A binder for this 4Fe-4S ferredoxin-type domain-containing protein from Chloroflexota has to cover a chemically mixed site. An extended stretch near the target's N-terminus offers backbone hydrogen bonds, while a helical face sets greasy side chains among lysine and arginine. Every structure and binding outcome here is computed, and none is measured.

Target sequence: MSKLFKQEPVLLHKTGPQVIQEINACIGCNECLLACPALAEPITIDRLNHETIAGSISPAVARFARTCYQCGACVSPCPVGLHRDAMMMWLKVRLIRDDWGG

The starting binder, a 94-residue minibinder: QHYLSLEGASPEFQEPRREMEAEGFRLLGVRAVGSSLDFFWVDPKTNELRKVIADLTKMRRAAKEYSPEFRRDVEAMSRDPPAAAREYNRIIWQ

In silico complex, binder last:
């Protein structure tokens, strides 16, 4: 790797059980999704949470996960302090694995 | 924007992409953090995640030591790093 770039492991990556555990604290307010600059179609936090837990991802939730900027704008509006950006990272990884059969 | 594709990017931006791809990683997404662009890479076989960081402020200071294309790319990204990240993410997931 060129000296112009730093390569780092992502050490704060959440596991599936950690994501599910954190979702259980969600109060359903939608503030995170309302703050999201990348959300193009109406998706409720209840739907996103349910599909994340169930593992059956609808086309609309899949499109949202794919367009997510990983900007973190969803974190500060959450009244219970959920790391929604990390949850979205986990969902993206899952979608890549499913797309490639991995 | 030239830098959005592997072939259009400067040699300095091509190198880390080629290295990560040769190791079996796929570009997952890009996040702007201040004046930095963080490139998130995943190995789909292991779920290993890696972050490759482009500190655009540092790169601008050093740019005349590198290719004209590097200066072009760093300048373009530095104008609005969140917008650059959005464009990368659009292309990645197109």
């Amino acid at each position: 790797m060129s000296k112009l770039f730093k390569q780092e492991p992502v050490l704060l990556h959440k596991t599936g059980p950690q994501v599910i555990q954190e979702i259980n604290a969600c109060i359903g307010c939608n503030e995170c999704l309302l703050a999201c600059p990348a959300l193009a179609e109406p998706i409720t936090i209840d739907r996103l949470n349910h599909e994340t837990i169930a593992g059956s991802i609808s086309p609309a939730v899949a499109r949202f996960a794919r367009t997510c900027y990983q900007c973190g704008a969803c974190v500060s509006p959450c009244p219970v302090g959920l790391h929604r950006d990390a949850m979205m990272m986990w969902l993206k990884v899952r979608l890549i694995r499913d797309d490639w059969g991995g | 924007q030239h830098y959005l594709s592997l072939e259009g990017a400067s040699p300095e931006f091509q190198e880390p992409r080629r290295e990560m791809e040769a190791e079996g990683f796929r570009l997952l997404g890009v996040r702007a953090v201040g004046s930095s662009l963080d490139f998130f890479w995943v190995d789909p076989k292991t779920n290993e995640l890696r972050k490759v960081i482009a500190d655009l402020t540092k790169m601008r200071r050093a740019a005349k030591e590198y290719s004209p294309e590097f200066r072009r790319d760093v300048e373009a990204m530095s104008r609005d790093p969140p917008a650059a990240a959005r464009e990368y993410n659009r292309i990645i997931w197109q």

At the start, the binder's third strand pairs with the target's backbone at Lys6, Glu8 and Val10. Binder helices cover the target's Met1, Leu4, Phe5 and Tyr69, and the binder's sheet lies against the target helix running from Met89 to Trp100.

The first step changes Pro16 to Asp, Leu28 to Met and Ile53 to Tyr, and predicted affinity falls sharply. In the starting design, Pro16 rests on the target's Met1 and Phe5, Leu28 on its Lys92 and Ile96, and Ile53 pairs with its Lys6. The variant has no reliable pose. A carboxylate may suit the greasy N-terminus poorly, but any of the replacements could be responsible.

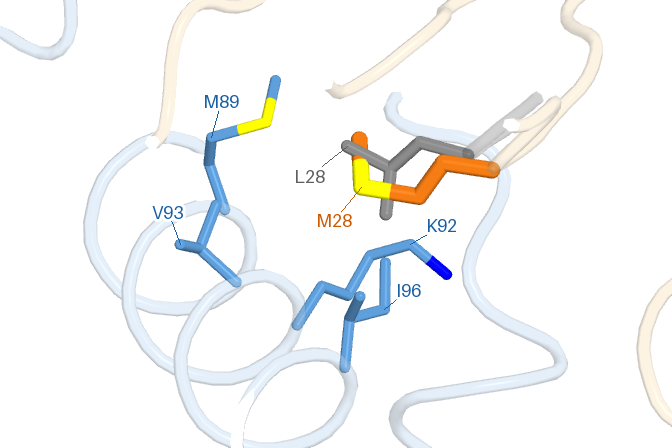
Leu28 to Met near the target's Met89, Lys92, Val93 and Ile96, with the old side chain gray, the new one orange and target residues blue. Each close-up shows one of several predicted models, with close polar atoms joined by dashes; a bond that most other predictions lack is treated as absent in the text.

Changing Val30 to Ala, Arg31 to Leu and Arg86 to Met is likely detrimental to binding. Position 30 only grazes the target's Tyr69 either way, and Met86 keeps the packing on that ring. Leu31 still touches the target's Cys71 but cannot make arginine's hydrogen bonds to the Gln70 and Cys71 backbone. That loss may outweigh a new salt bridge from binder Arg26 to target Asp99.

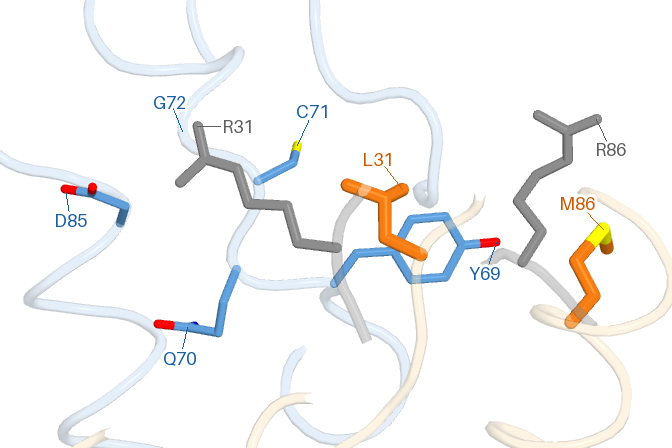
Arg31 to Leu and Arg86 to Met, with the target's Tyr69, Gln70, Cys71, Gly72 and Asp85.

Carrying Ile53 to Trp, Ala54 to Met and Phe70 to Met, the binder is predicted to be severely impaired. The original residues sit on the target's Lys6 and Glu8, Phe5, and Leu4, respectively. No dependable pose emerges, so crowding of the paired strand by larger side chains is only a guess.

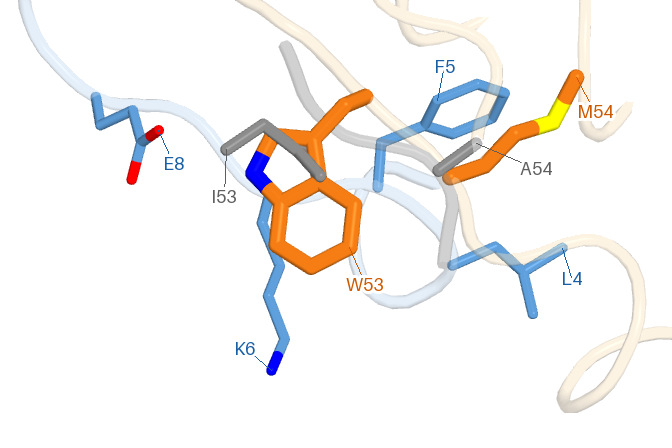
Ile53 to Trp and Ala54 to Met, beside the target's Leu4, Phe5, Lys6 and Glu8.

The variant with Pro44 to Met and Ala85 to Ser is predicted to bind much more tightly and becomes the best design so far. Pro44, in a loop, lies against the target's Trp100, whereas Met44 reaches its Ile96 and makes a backbone hydrogen bond to its Arg97. In the fourth helix, Ala85 has no steady contact, but Ser85 hydrogen-bonds to the backbone of the target's Tyr69. A flexible nonpolar chain and a small hydroxyl both plausibly help, and this step cannot divide the credit.

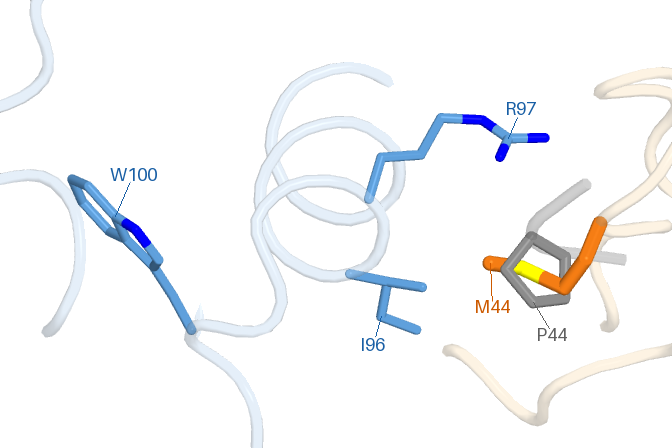
Pro44 to Met, with the target's Ile96, Arg97 and Trp100.

If Glu15 to Val is made, binding probably stays about the same, and the replacement is not kept. Glu15, in the first helix, only brushes the target's Ser2, and valine has no steady partner. The hydrogen bond from binder Glu19 to the target's Met1 backbone also disappears, at little apparent cost.

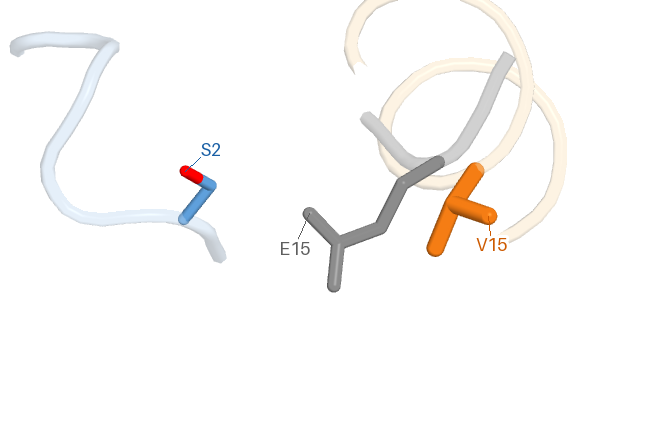
Glu15 to Val, near the target's Ser2.

Next comes Asn47 to Asp, and computed affinity drops steeply. Asn47, on the third strand, hydrogen-bonds to and packs against the target's Arg97. Aspartate might seem a natural partner for arginine, yet the variant has no reliable pose. The position may need the amide's hydrogen-bond donor, or be too sheltered for a charge.

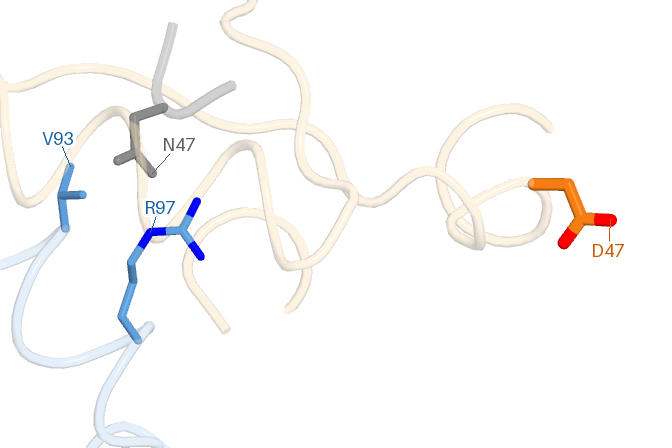
Asn47 to Asp, with the variant laid onto the earlier design's pose beside the target's Val93 and Arg97.

Glu12 to Arg together with Leu49 to Glu is likely very damaging to binding, and the model cannot place the variant with confidence. In the best design so far, Glu12 touches the target's Leu4, and Leu49 nestles among its Val10, His13 and Met89. Burying a carboxylate in that largely nonpolar patch is the likelier problem, though Arg12 may contribute.

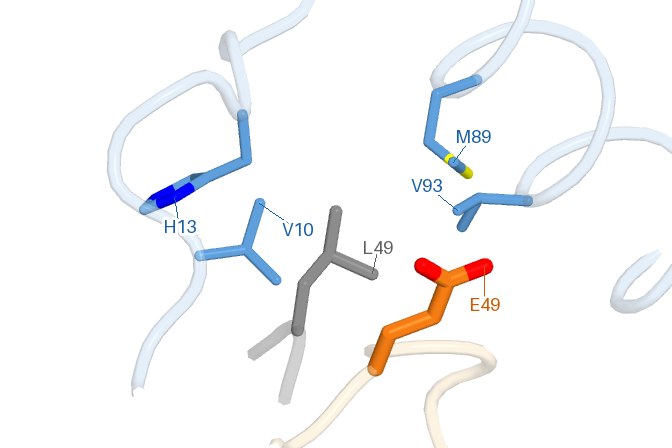
Leu49 to Glu, with the variant laid onto the earlier design's pose by the target's Val10, His13, Met89 and Val93.

With Glu19 to Lys and Asp43 to Tyr, the binder is predicted to be greatly weakened, again without a trustworthy pose. Lysine cannot accept the hydrogen bond that Glu19 takes from the target's Met1 backbone, but the Val15 variant loses that bond harmlessly. Asp43 only skims the target's Arg97, so the contacts leave the size of the drop unexplained.

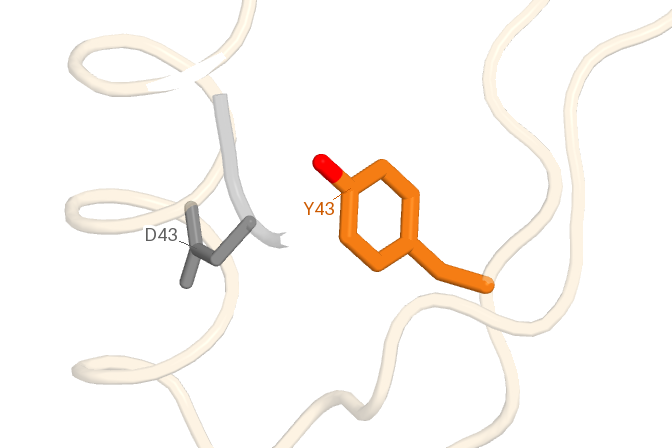
Asp43 to Tyr, with the variant laid onto the earlier design's pose and no target residue close enough to draw.

The Met44 to Glu variant is expected to bind far less tightly than the best design so far. Glutamate holds neither methionine's packing on the target's Ile96 nor its backbone hydrogen bond to Arg97, and binder Leu28 and Val42 come away from the target's Val93. This lone replacement suggests that an uncharged, greasy chain here helps seat the neighboring sheet.

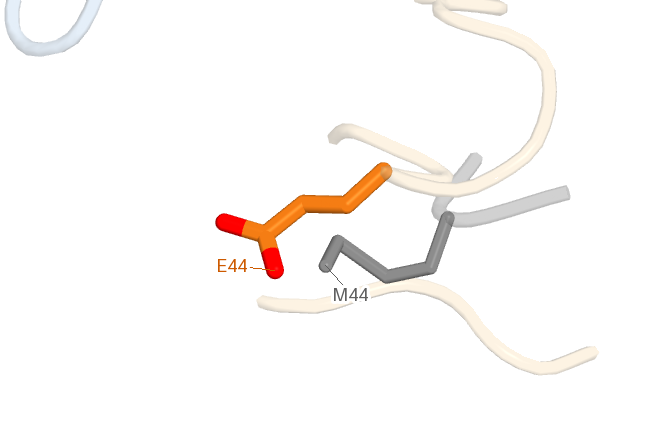
Met44 to Glu, with the old binder laid onto the new pose and no target residue near enough to draw.

Were Leu28 to Val, Ile53 to Leu and Met59 to Val made, binding would probably be badly compromised. Val28 keeps leucine's partners on the target helix. Leu53, however, loses the backbone pairing with the target's Lys6 and the packing on Glu8, and the shorter Val59 keeps the target's Leu4 but not Phe5. Binder Phe40 and Leu49 also leave the target's Val10. Leucine favors strands less than isoleucine does, which may loosen this whole edge.

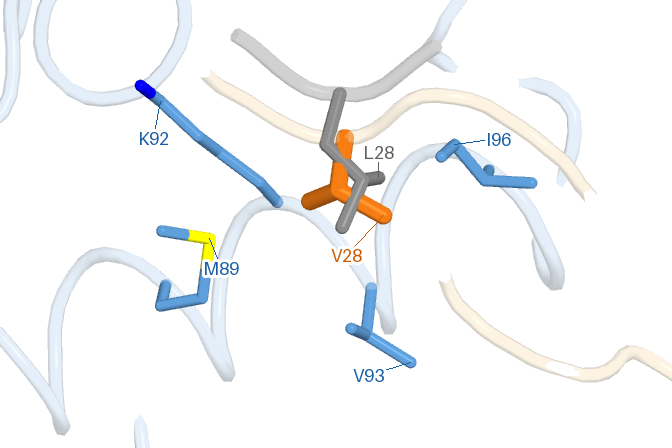
Leu28 to Val, facing the target's Met89, Lys92, Val93 and Ile96.

Arg26 to Gly follows, and predicted affinity improves, making this the best design so far. Arg26, on the first strand, packs on the target's Ile96, which glycine hardly reaches. The contacts do not explain the gain. Removing a bulky positive group near a helix bearing lysine and arginine is one possible reason.

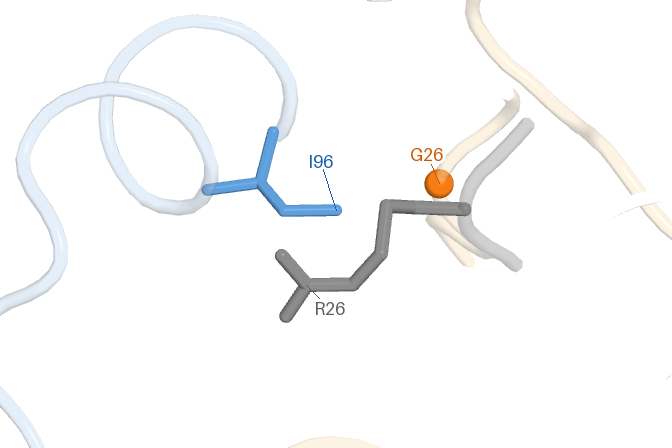
Arg26 to Gly, next to the target's Ile96.

The combination of Glu7 to Lys, Leu28 to Ile and Trp41 to His is likely beneficial for binding, and it is carried forward. Positions 7 and 41 have no steady target contact before or after. Ile28 gives up the target's Val93, keeps Met89, Lys92 and Ile96, and adds a backbone hydrogen bond to Lys92. Binder Ser85, Asn89 and Trp93 pick up hydrogen bonds to the target's Tyr69, Lys92 and Arg66, respectively, while binder Lys51 loses its salt bridge to target Glu8. The binder seems to settle slightly differently, and no single replacement can be credited.

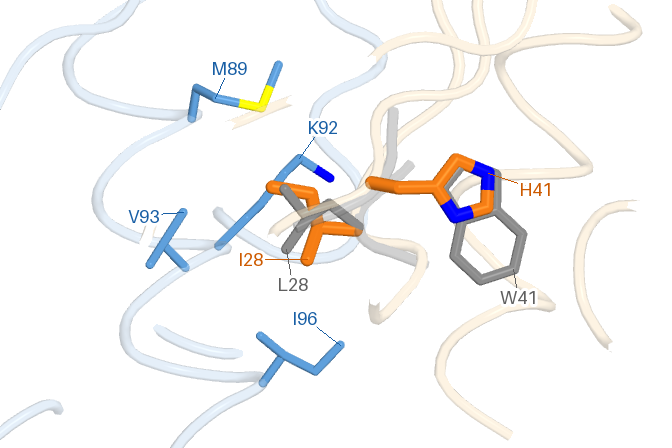
Leu28 to Ile and Trp41 to His, with the target's Met89, Lys92, Val93 and Ile96.

Carrying Pro16 to Ile and Met44 to Pro, the binder is predicted to bind far more weakly. Ile16 keeps the target's Phe5 but releases Met1, as do binder Glu19 and Met20. Met44 by now spans the target's Ile96, Arg97 and Trp100, whereas proline touches only Trp100 and lacks the backbone hydrogen bond. Both ends of the interface appear to suffer, despite new contacts elsewhere.

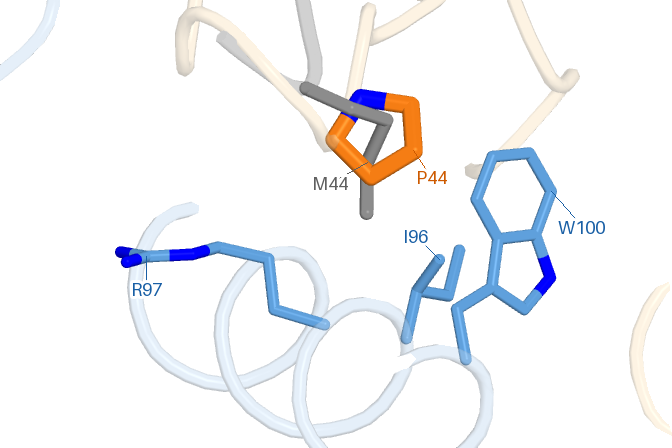
Met44 to Pro, beside the target's Ile96, Arg97 and Trp100.

The variant with Glu12 to Trp, Asp38 to Thr and Met44 to Leu is expected to bind much less tightly. Trp12 packs on the target's Phe5, which glutamate only grazes, but binder Met59 loses that ring. Position 38 makes no steady contact either way. Leu44 retains the hydrogen bond to the target's Arg97 and the contact with Trp100, yet no longer packs on Ile96 or Arg97. Methionine's longer, unbranched chain may matter, although this step does not isolate it.

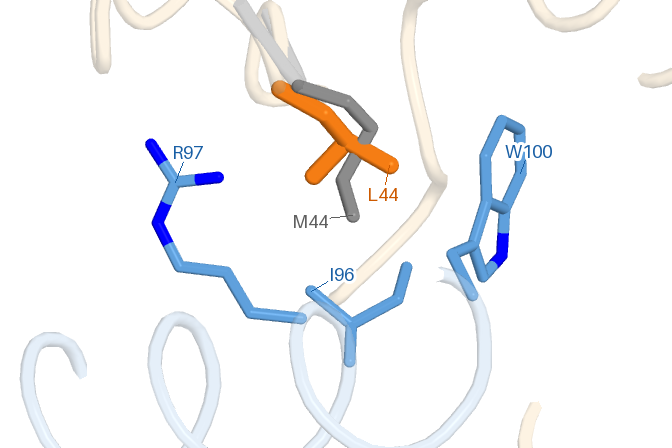
Met44 to Leu, with the target's Ile96, Arg97 and Trp100.

If Arg90 to Pro is made, binding is probably greatly reduced. Neither residue touches the target steadily, but position 90 lies in the fourth helix, which proline is likely to distort. Binder Met44 loses its packing on the target's Ile96, Arg97 and Trp100, suggesting that the disturbance spreads across the interface.

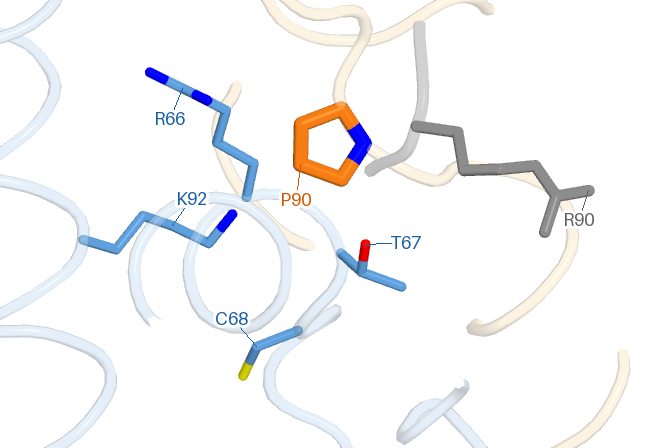
Arg90 to Pro, near the target's Arg66, Thr67, Cys68 and Lys92.

Another step makes Leu4 to Ile, Met44 to Pro and Glu87 to Arg, and modelled affinity falls markedly. Binder positions 4 and 87 have no steady target contact in either form. Pro44 only brushes the target's Ile96 and Arg97, and the hydrogen bonds from binder Ser85, Asn89 and Trp93 vanish. This agrees with the earlier losses on replacing Met44, though the accompanying replacements may share the blame.

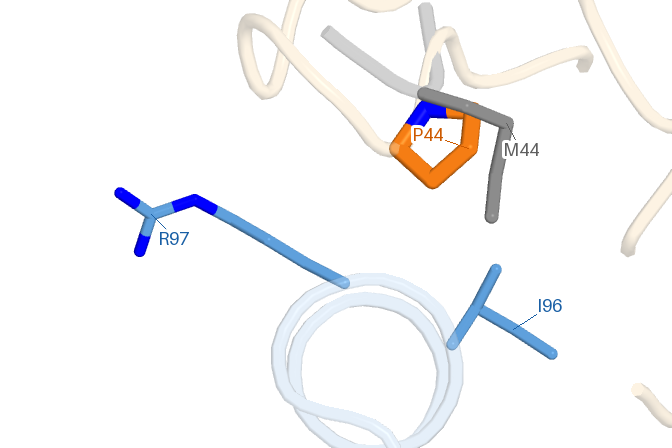
Met44 to Pro, with the old binder laid onto the new pose by the target's Ile96 and Arg97.

The best design overall carries Glu7 to Lys, Arg26 to Gly, Leu28 to Ile, Trp41 to His, Pro44 to Met and Ala85 to Ser. It has a confidently modelled interface and is predicted to bind far better than the starting design.

Final sequence: QHYLSLKGASPEFQEPRREMEAEGFGLIGVRAVGSSLDFFHVDMKTNELRKVIADLTKMRRAAKEYSPEFRRDVEAMSRDPPAASREYNRIIWQ

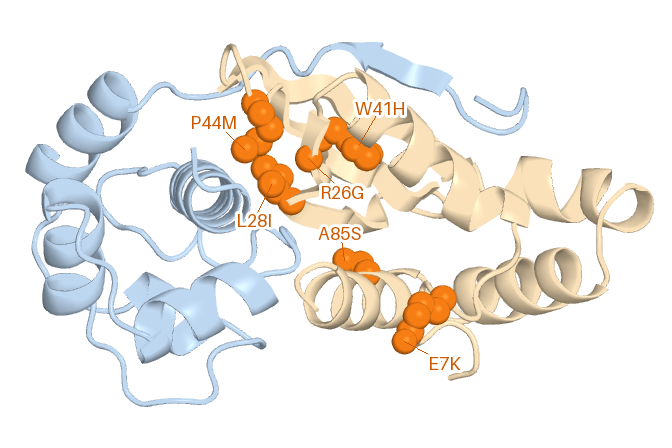
The whole final complex, with the target pale blue, the binder pale orange and the side chains that differ from the start as orange spheres.

For this target, the predictions favor a binder strand, Leu49 through Ile53, that pairs with the target's Lys6, Glu8 and Val10, with a nonpolar side chain at 49 and a strand-forming isoleucine at 53. They favor greasy cover for the target's Met1, Leu4 and Phe5, supplied by binder Phe13, Pro16, Met20, Val52, Ala54, Met59 and Phe70. Against the target helix, they favor a flexible methionine at 44, a neutral amide at 47, an aliphatic residue at 28 and glycine over arginine at 26. Binder Ser85, Asn89 and Trp93 add hydrogen bonds around the target's Tyr69, Lys92 and Arg66.

The clearest things to avoid, each predicted to be costly on its own, are acidic side chains at binder positions 44 and 47 and proline at 90. A charge at 49, aromatic bulk at 53 and the loss of Arg31 are also suspect, though each is seen only alongside other replacements.